Biochemist: The target is an Imm70 family immunity protein from Pseudomonadota: MSVGVRVGSIVDEVGASSFFNAFFATIWGVLEPNGPGTKYPVISIEFYEGRVRADRVKRALEELKQIRRELENFPPSAVIWDYDDRTKLPPWGKNISPDITSMGNYFVSSTGRDLFDLLIEAFEDALKNKTDVTIEEI

The starting nanobody, numbered sequentially along its chain, is: EVQLVESGGGVVQPGGSLRLSCAASGFPFRFRKMAWYRQAAGIERELIASIINEGYIEYVDSVKGRFTISRDNSENTMYLQMNSLRAEDTGLYYCARRRYFLPSLPYWGQGTLVTVSS

Backbone model:
């Protein structure tokens, strides 16, 4: 099952739902040691639940930028594929592009886009247009 | 493996109270969104309450003000306090946990029966 991020009439494809789940799992396990949402509640809770309301978009964008900056300090080996079962590894194991140098550039969409770039652009568009950001199946 | 076991159902009169419990195992309980669903005879299961933590609790309108969802992470247990019970609250009550990001079906318990009758 593939998922995408919607802003108004535009949907940007992310990839498999398990892949996007690993993006959140890594944030929770690496940046939020006291539990999901304790540091980045709009991204870790509201966005993960599938919708960031227009009046929360500015905070979500601030959180995304800070999350990216913090994850740049962690090696790709810090990835958490499944928050509930830490023995599960990504399907590709450690076979990753040499261009991936940290958790800050680890996640690449199914269309070849840096996931943080994709998300930040989507939230910037939503902020400008005063609209929600949602996650949907495609 | 994920296990969810409901208990605390029974027969009560209208206006009465029950407290349901859901014992969870096989996953890191304290951080997972948990939910209660109910199913009346001949109707699909309906979500009635969900909880992540104190700041993220949701109820459907039909139970707001009467039911309180809570959790005790040290005991891996979720609760549903049901007050001011009505005949339409009769049904099987299921504990549920999300399977995946945007999952099609959650993990379910076996259910506990609540009967509200005079």
């Amino acid at each position: 099952m593939s998922v995408g991020v919607r802003v108004g009439s535009i949907v940007d494809e992310v990839g498999a739902s398990s892949f996007f789940n690993a993006f959140f799992a890594t944030i929770w396990g690496v940046l939020e040691p006291n539990g999901p949402g304790t540091k980045y509640p709009v991204i870790s809770i509201e966005f993960y639940e599938g919708r960031v309301r227009a009046d929360r978009v500015k905070r979500a964008l601030e959180e995304l930028k800070q999350i990216r900056r913090e994850l740049e300090n962690f090696p790709p080996s810090a990835v958490i594929w499944d928050y509930d079962d830490r023995t599960k590894l990504p399907p590709w194991g450690k076979n990753i592009s040499p261009d991936i140098t940290s958790m800050g550039n680890y996640f690449v969409s199914s269309t070849g886009r840096d996931l943080f770039d994709l998300l930040i652009e989507a939230f910037e568009d939503a902020l400008k247009n005063k609209t929600d950001v949602t996650i949907e199946e495609i | 493996e994920v296990q969810l076991v409901e208990s605390g159902g029974g027969v009560v009169q209208p206006g009465g109270s029950l407290r349901l419990s859901c014992a969870a195992s096989g996953f890191p309980f304290r951080f997972r969104k948990m939910a209660w669903y109910r199913q009346a005879a001949g109707i699909e299961r309906e979500l009635i309450a969900s909880i992540i933590n104190e700041g993220y609790i949701e109820y459907v309108d039909s139970v707001k003000g009467r039911f309180t969802i809570s959790r005790d992470n040290s005991e891996n247990t979720m609760y549903l306090q049901m007050n001011s019970l009505r005949a339409e609250d009769t049904g099987l009550y299921y504990c549920a946990r999300r399977r995946y990001f945007l999952p099609s079906l959650p993990y379910w318990g076996q259910g506990t029966l609540v009967t509200v009758s005079s």

Structural biologist: Every structure and binding outcome here is predicted, not measured.

Biochemist: After P28G/R98F/F101W, how well does this nanobody bind?

Structural biologist: Probably far less well, by prediction. The swaps remove Pro28's packing on target Asp84 and Arg98's salt bridge to target Glu49, and enlarge Phe101, which lies against target Phe20, Asn21, Tyr48 and Ile135. No reliable pose emerges, and no single swap can be blamed.

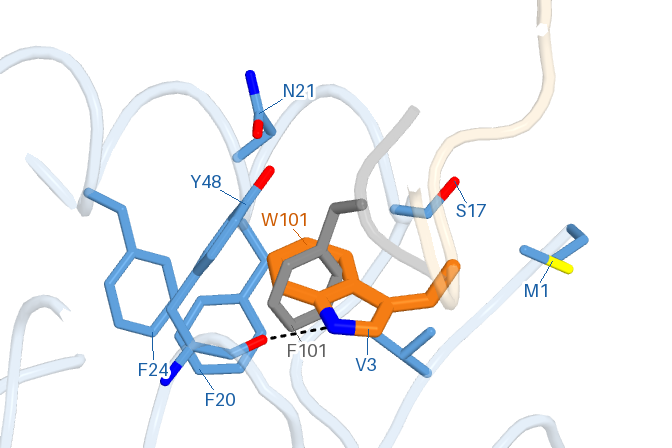
F101W beside target Phe20, Asn21 and Tyr48, with the old side chain gray, the new one orange and target residues blue. In every panel, a dashed line is a polar contact in that particular model; the text counts only contacts that most of the models share.

Biochemist: Does R32S/R98K weaken the interaction?

Structural biologist: Yes, it is predicted to. Arg32 in CDR1 pairs with target Asp84, and Arg98 in CDR3 with target Glu49. Serine drops one charge and lysine reshapes the other, which may disturb both salt bridges, though the candidate's placement is uncertain.

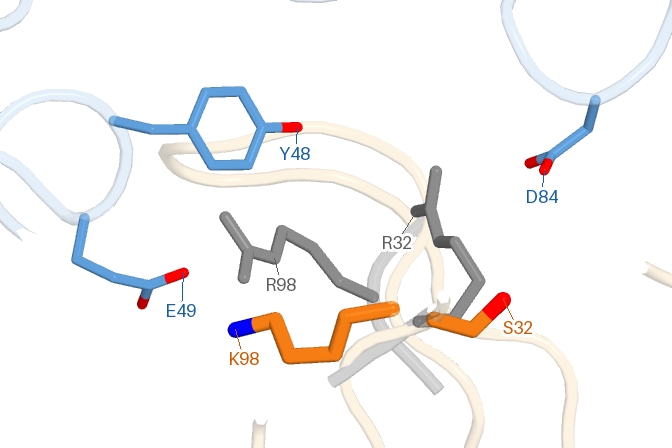
R32S/R98K with target Glu49 and Asp84.

Biochemist: What is your best estimate for K33R: does it strengthen, weaken or preserve binding?

Structural biologist: Weakens, by this prediction. Lys33 in CDR1 forms a salt bridge with target Glu49. Arginine keeps the charge, yet the candidate has no settled pose, so the contacts offer no explanation.

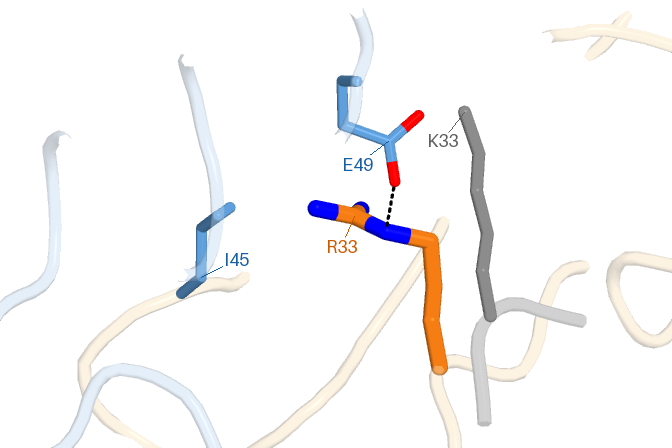
K33R with target Ile45 and Glu49.

Biochemist: R99S: keep or toss?

Structural biologist: Toss; predicted binding worsens. Arg99 in CDR3 has no consistent target contact, so it is unclear why serine leaves the pose in doubt.

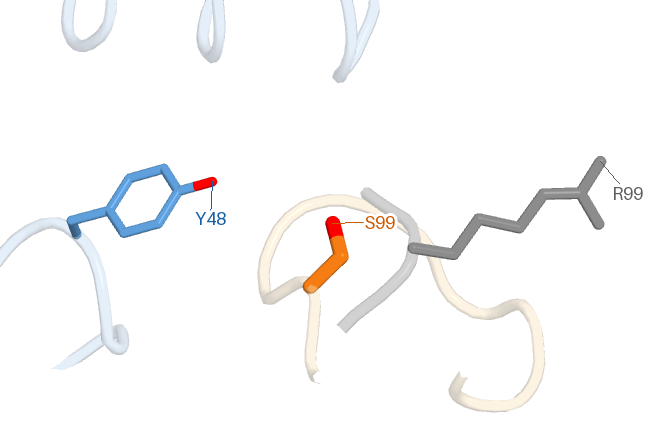
R99S laid onto the parent's pose, near target Tyr48.

Biochemist: Claim: F31M binds better than the parent sequence. Agree or disagree?

Structural biologist: Disagree; it is expected to bind worse. Phe31 in CDR1 rests against target Asn34, Gly35, Pro36 and Tyr83. Flexible methionine may fit those loops less well, but there is no trustworthy pose to check.

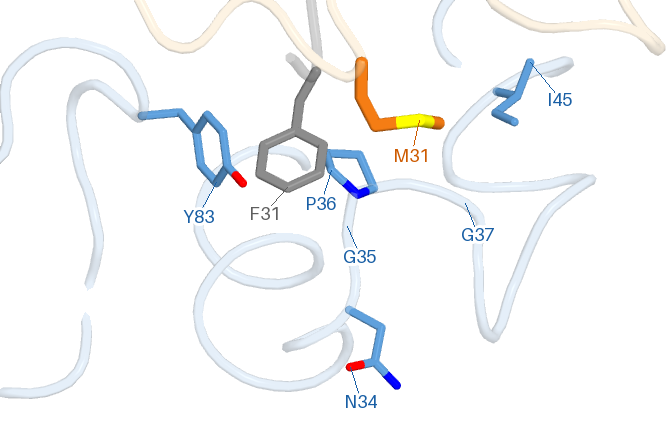
F31M with target Asn34, Gly35, Pro36 and Tyr83.

Biochemist: How well does it bind after F31H/N53Y/F101S?

Structural biologist: Far less well, the prediction suggests, with no clear placement. Both phenylalanines become polar, plausibly costing hydrophobic packing, while Asn53 in CDR2, which only grazes target Ile45, becomes bulky. Their effects cannot be separated.

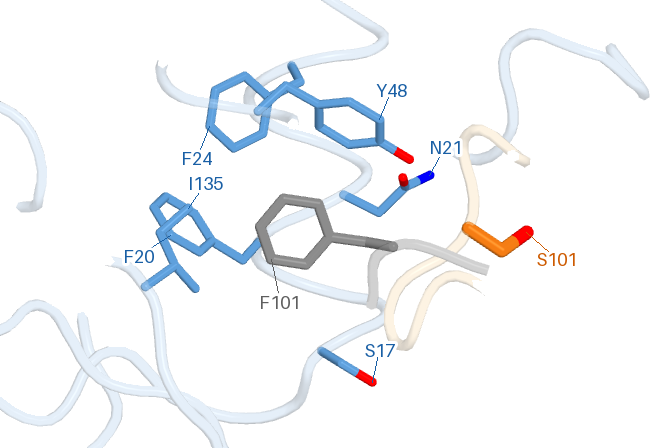
F101S with target Phe20, Tyr48 and Ile135.

Biochemist: Does Y56N/L102F weaken the interaction?

Structural biologist: Yes, severely, as modelled. Tyr56 in CDR2 lies against target Ile45 and Glu46 and hydrogen-bonds to the latter; Leu102 in CDR3 touches target Ile135. Asparagine may be too short to replace the ring, and phenylalanine may fit awkwardly, but neither can be placed reliably.

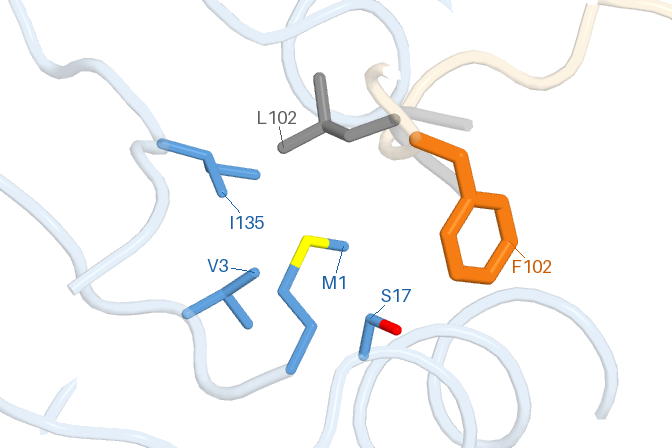
L102F laid onto the parent's pose, near target Met1, Val3 and Ile135.

Biochemist: Would you estimate that Y56Q/L102M strengthens, weakens or preserves binding?

Structural biologist: Weakens it greatly, by this prediction, and the pose is unresolved. Methionine keeps position 102 hydrophobic, while glutamine gives up Tyr56's ring. Losing that tyrosine is a plausible cause, though it is not isolated.

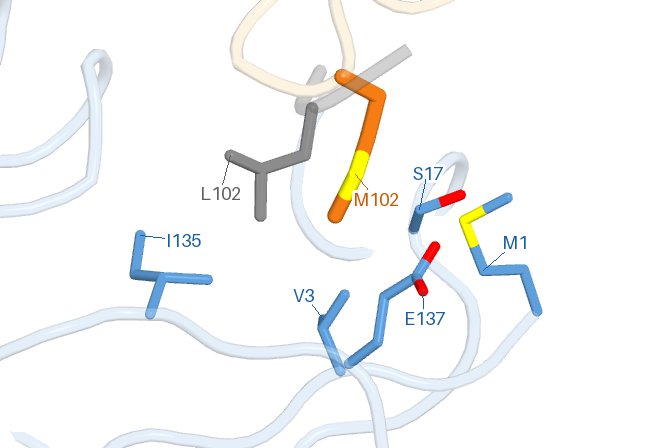
L102M with target Met1, Val3 and Ile135.

Biochemist: P28I/F31G/F101P: keep or toss?

Structural biologist: Keep; predicted binding improves, making this the parent sequence. Where Pro28 leans on target Asp84, Ile28 meets target Tyr83 and makes a backbone hydrogen bond to Asp84, perhaps using the amide hydrogen proline lacks. Gly31 only brushes target Pro36, so Phe31's ring is dispensable in this combination. Pro101 retains Phe101's partners and adds target Phe24. The credit belongs to the set.

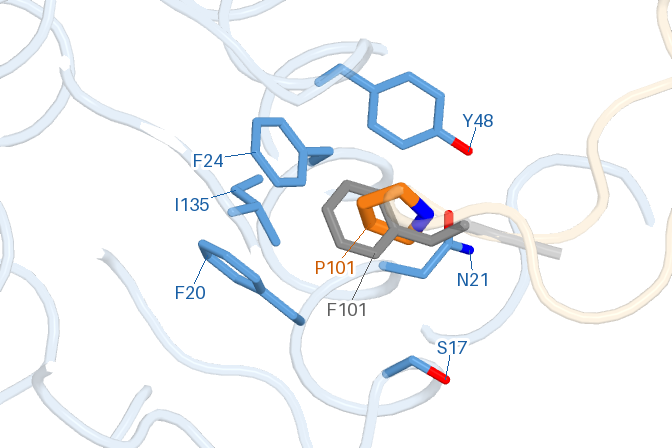
F101P with target Phe20, Asn21, Phe24 and Tyr48.

Biochemist: Claim: R30K/I52V beats the parent sequence. Agree?

Structural biologist: Agree; it is predicted to bind far better, and both swaps carry forward. Arg30 in CDR1 merely skims target Asn34 through Pro36, whereas Lys30 hydrogen-bonds to Asn34's backbone. In CDR2, Ile52 touches target Ile45 and Glu49, and Val52 only Ile45. Lysine may anchor the loop while valine leaves room around Glu49, but either could dominate.

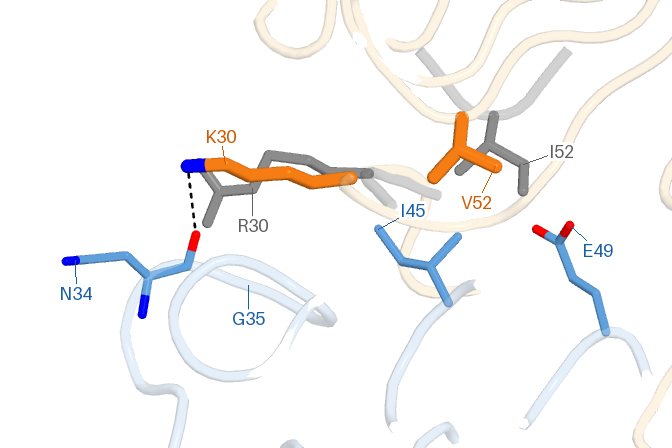
R30K/I52V with target Asn34, Ile45 and Glu49.

Biochemist: After V52N/Y56M, how well does it bind?

Structural biologist: Probably far less well; the prediction yields no dependable pose. Asparagine puts a polar group where Val52 meets target Ile45. Methionine cannot reproduce Tyr56's hydrogen bond to target Glu46, or its ring against target Pro41 and Ile45. Both may hurt.

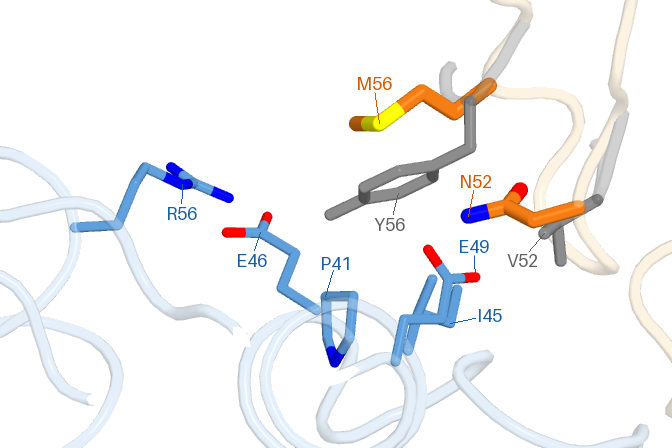
V52N/Y56M laid onto the parent's pose, near target Pro41, Ile45 and Glu46.

Biochemist: Does R32F/Y56M weaken the interaction?

Structural biologist: Yes, predicted binding falls sharply and the placement becomes uncertain. The candidate gives up Arg32's salt bridge to target Asp84 and Tyr56's hydrogen bond to target Glu46, presumably leaving both acids less well matched.

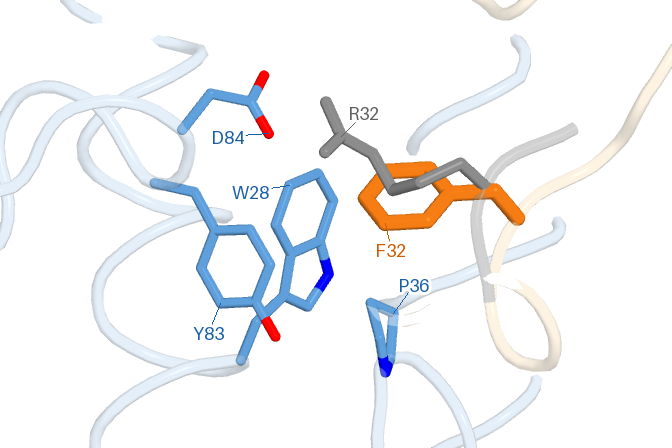
R32F with target Trp28, Tyr83 and Asp84.

Biochemist: Your best estimate for K33R on the current parent sequence: stronger, weaker or unchanged?

Structural biologist: Stronger, by this prediction, so it joins the parent sequence. Arg33 packs against target Glu49 and forms a salt bridge, just as Lys33 does, so the contacts do not explain the gain. Since this swap hurts the starting nanobody, its value appears to depend on the intervening changes.

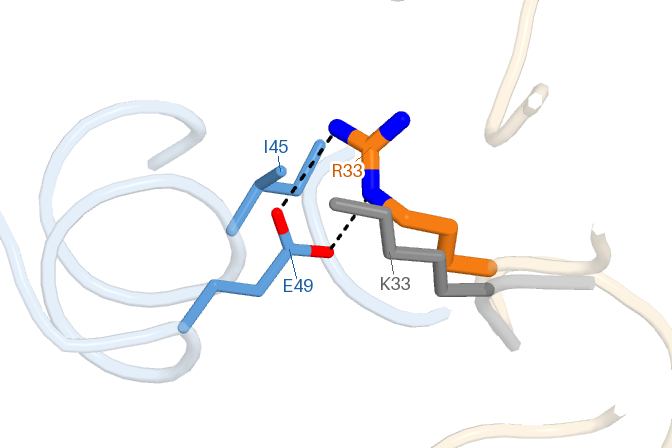
K33R beside target Ile45 and Glu49.

Biochemist: Y100G: keep or toss, binding-wise?

Structural biologist: Toss; computed binding worsens. Gly100 in CDR3 keeps the backbone hydrogen bond to target Tyr48 but loses Tyr100's packing against target Tyr48 and Glu49. New contacts, from binder Tyr56 to target Arg56 and binder Arg98 to target Glu49, apparently cannot replace the ring.

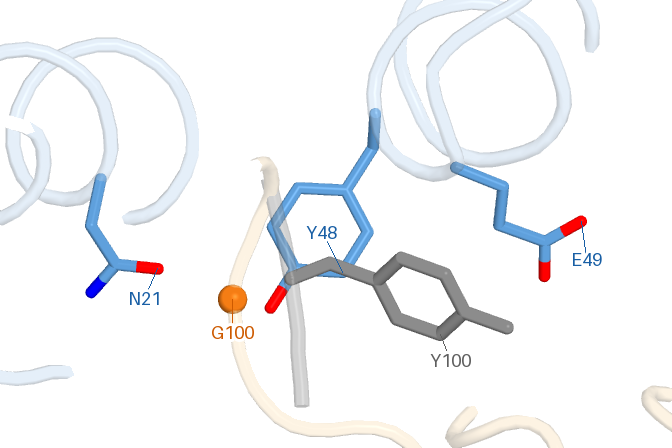
Y100G with target Tyr48 and Glu49.

Biochemist: Claim: V52I/P101I is a better binder than the parent sequence. Agree or disagree?

Structural biologist: Disagree; it is modelled as worse. Ile52 touches target Ile45, as valine does. Relative to proline, Ile101 loses target Asn21 and gains target Phe24 and Ile135, and binder Leu102 also reaches Ile135. However, binder Tyr100 loses its hydrogen bond and packing, suggesting that rigid proline helps position its neighbor.

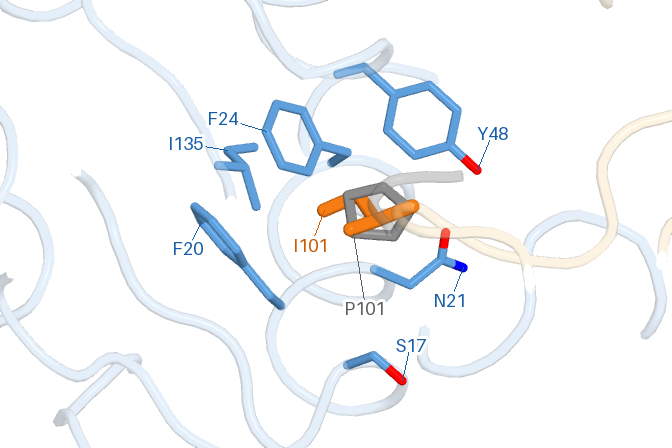
P101I with target Phe20, Phe24, Tyr48 and Ile135.

Biochemist: How well does it bind after E58D/Y100G?

Structural biologist: Probably less well, as predicted. Neither acid at binder position 58 contacts the target steadily. Gly100 again keeps only its backbone hydrogen bond, so the missing ring likely explains the loss, despite new contacts from binder Arg32 to target Trp28 and binder Arg98 to target Glu49.

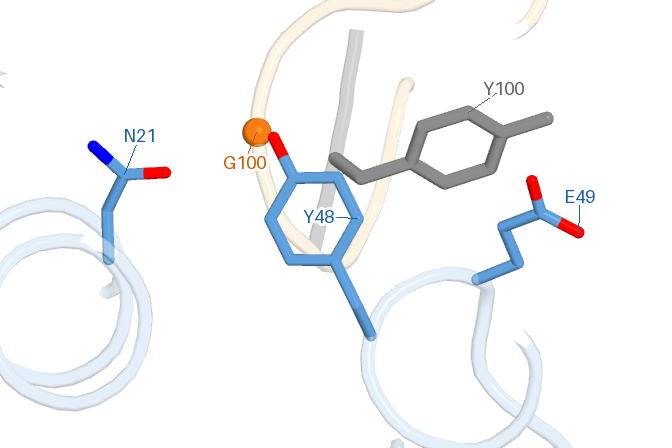
Y100G beside target Asn21, Tyr48 and Glu49.

Biochemist: Does V52E weaken the interaction?

Structural biologist: Yes, greatly in the prediction, leaving no convincing pose. Val52 sits against hydrophobic target Ile45, near target Glu49. Glutamate there would probably be costly to bury and repelled by the neighboring acid.

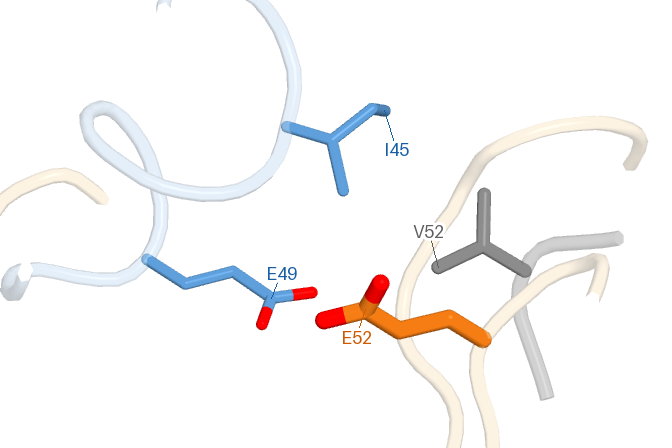
V52E with target Ile45 and Glu49.

Biochemist: Which candidate is best overall?

Structural biologist: The one carrying P28I/R30K/F31G/K33R/I52V/F101P, predicted to bind far better than the starting nanobody: EVQLVESGGGVVQPGGSLRLSCAASGFIFKGRRMAWYRQAAGIERELIASIVNEGYIEYVDSVKGRFTISRDNSENTMYLQMNSLRAEDTGLYYCARRRYPLPSLPYWGQGTLVTVSS

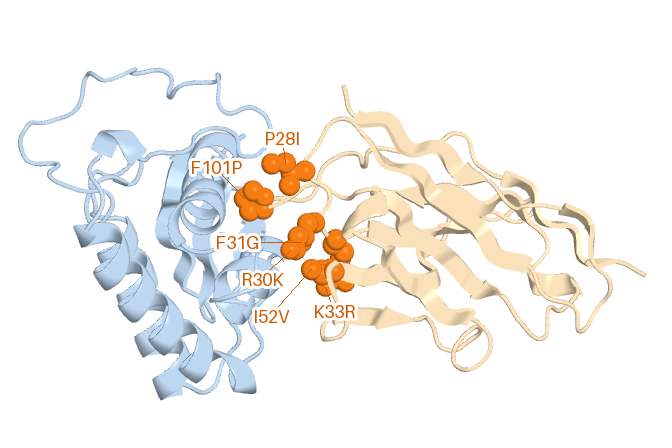
The final complex, with the target pale blue, the binder pale orange and side chains that differ from the start as orange spheres.

Biochemist: What does this target want from a binder?

Structural biologist: The predictions favor positive side chains facing its acids: binder Arg32 and Arg97 at target Asp84, and binder Arg33 at target Glu49, though arginine beats lysine only in the later background. They favor aromatic rings along its helical surface, with binder Tyr56 on target Pro41, Ile45 and Glu46, and binder Tyr100 on target Tyr48 and Glu49.

Target Ile45 appears to suit a small hydrophobic partner such as Val52. In the binder's CDR3, rigid Pro101 meets target Phe20, Asn21 and Tyr48, and hydrophobic Leu102 meets target Met1, Val3 and Glu137. Binder Ile28 and Lys30 add hydrogen bonds to the target's loops, although their support, like that for Pro101, comes from combined swaps.

The predictions disfavor an acid at binder position 52, glycine at 100 and serine at 99, along with every tested combination that replaces Arg32 or Tyr56.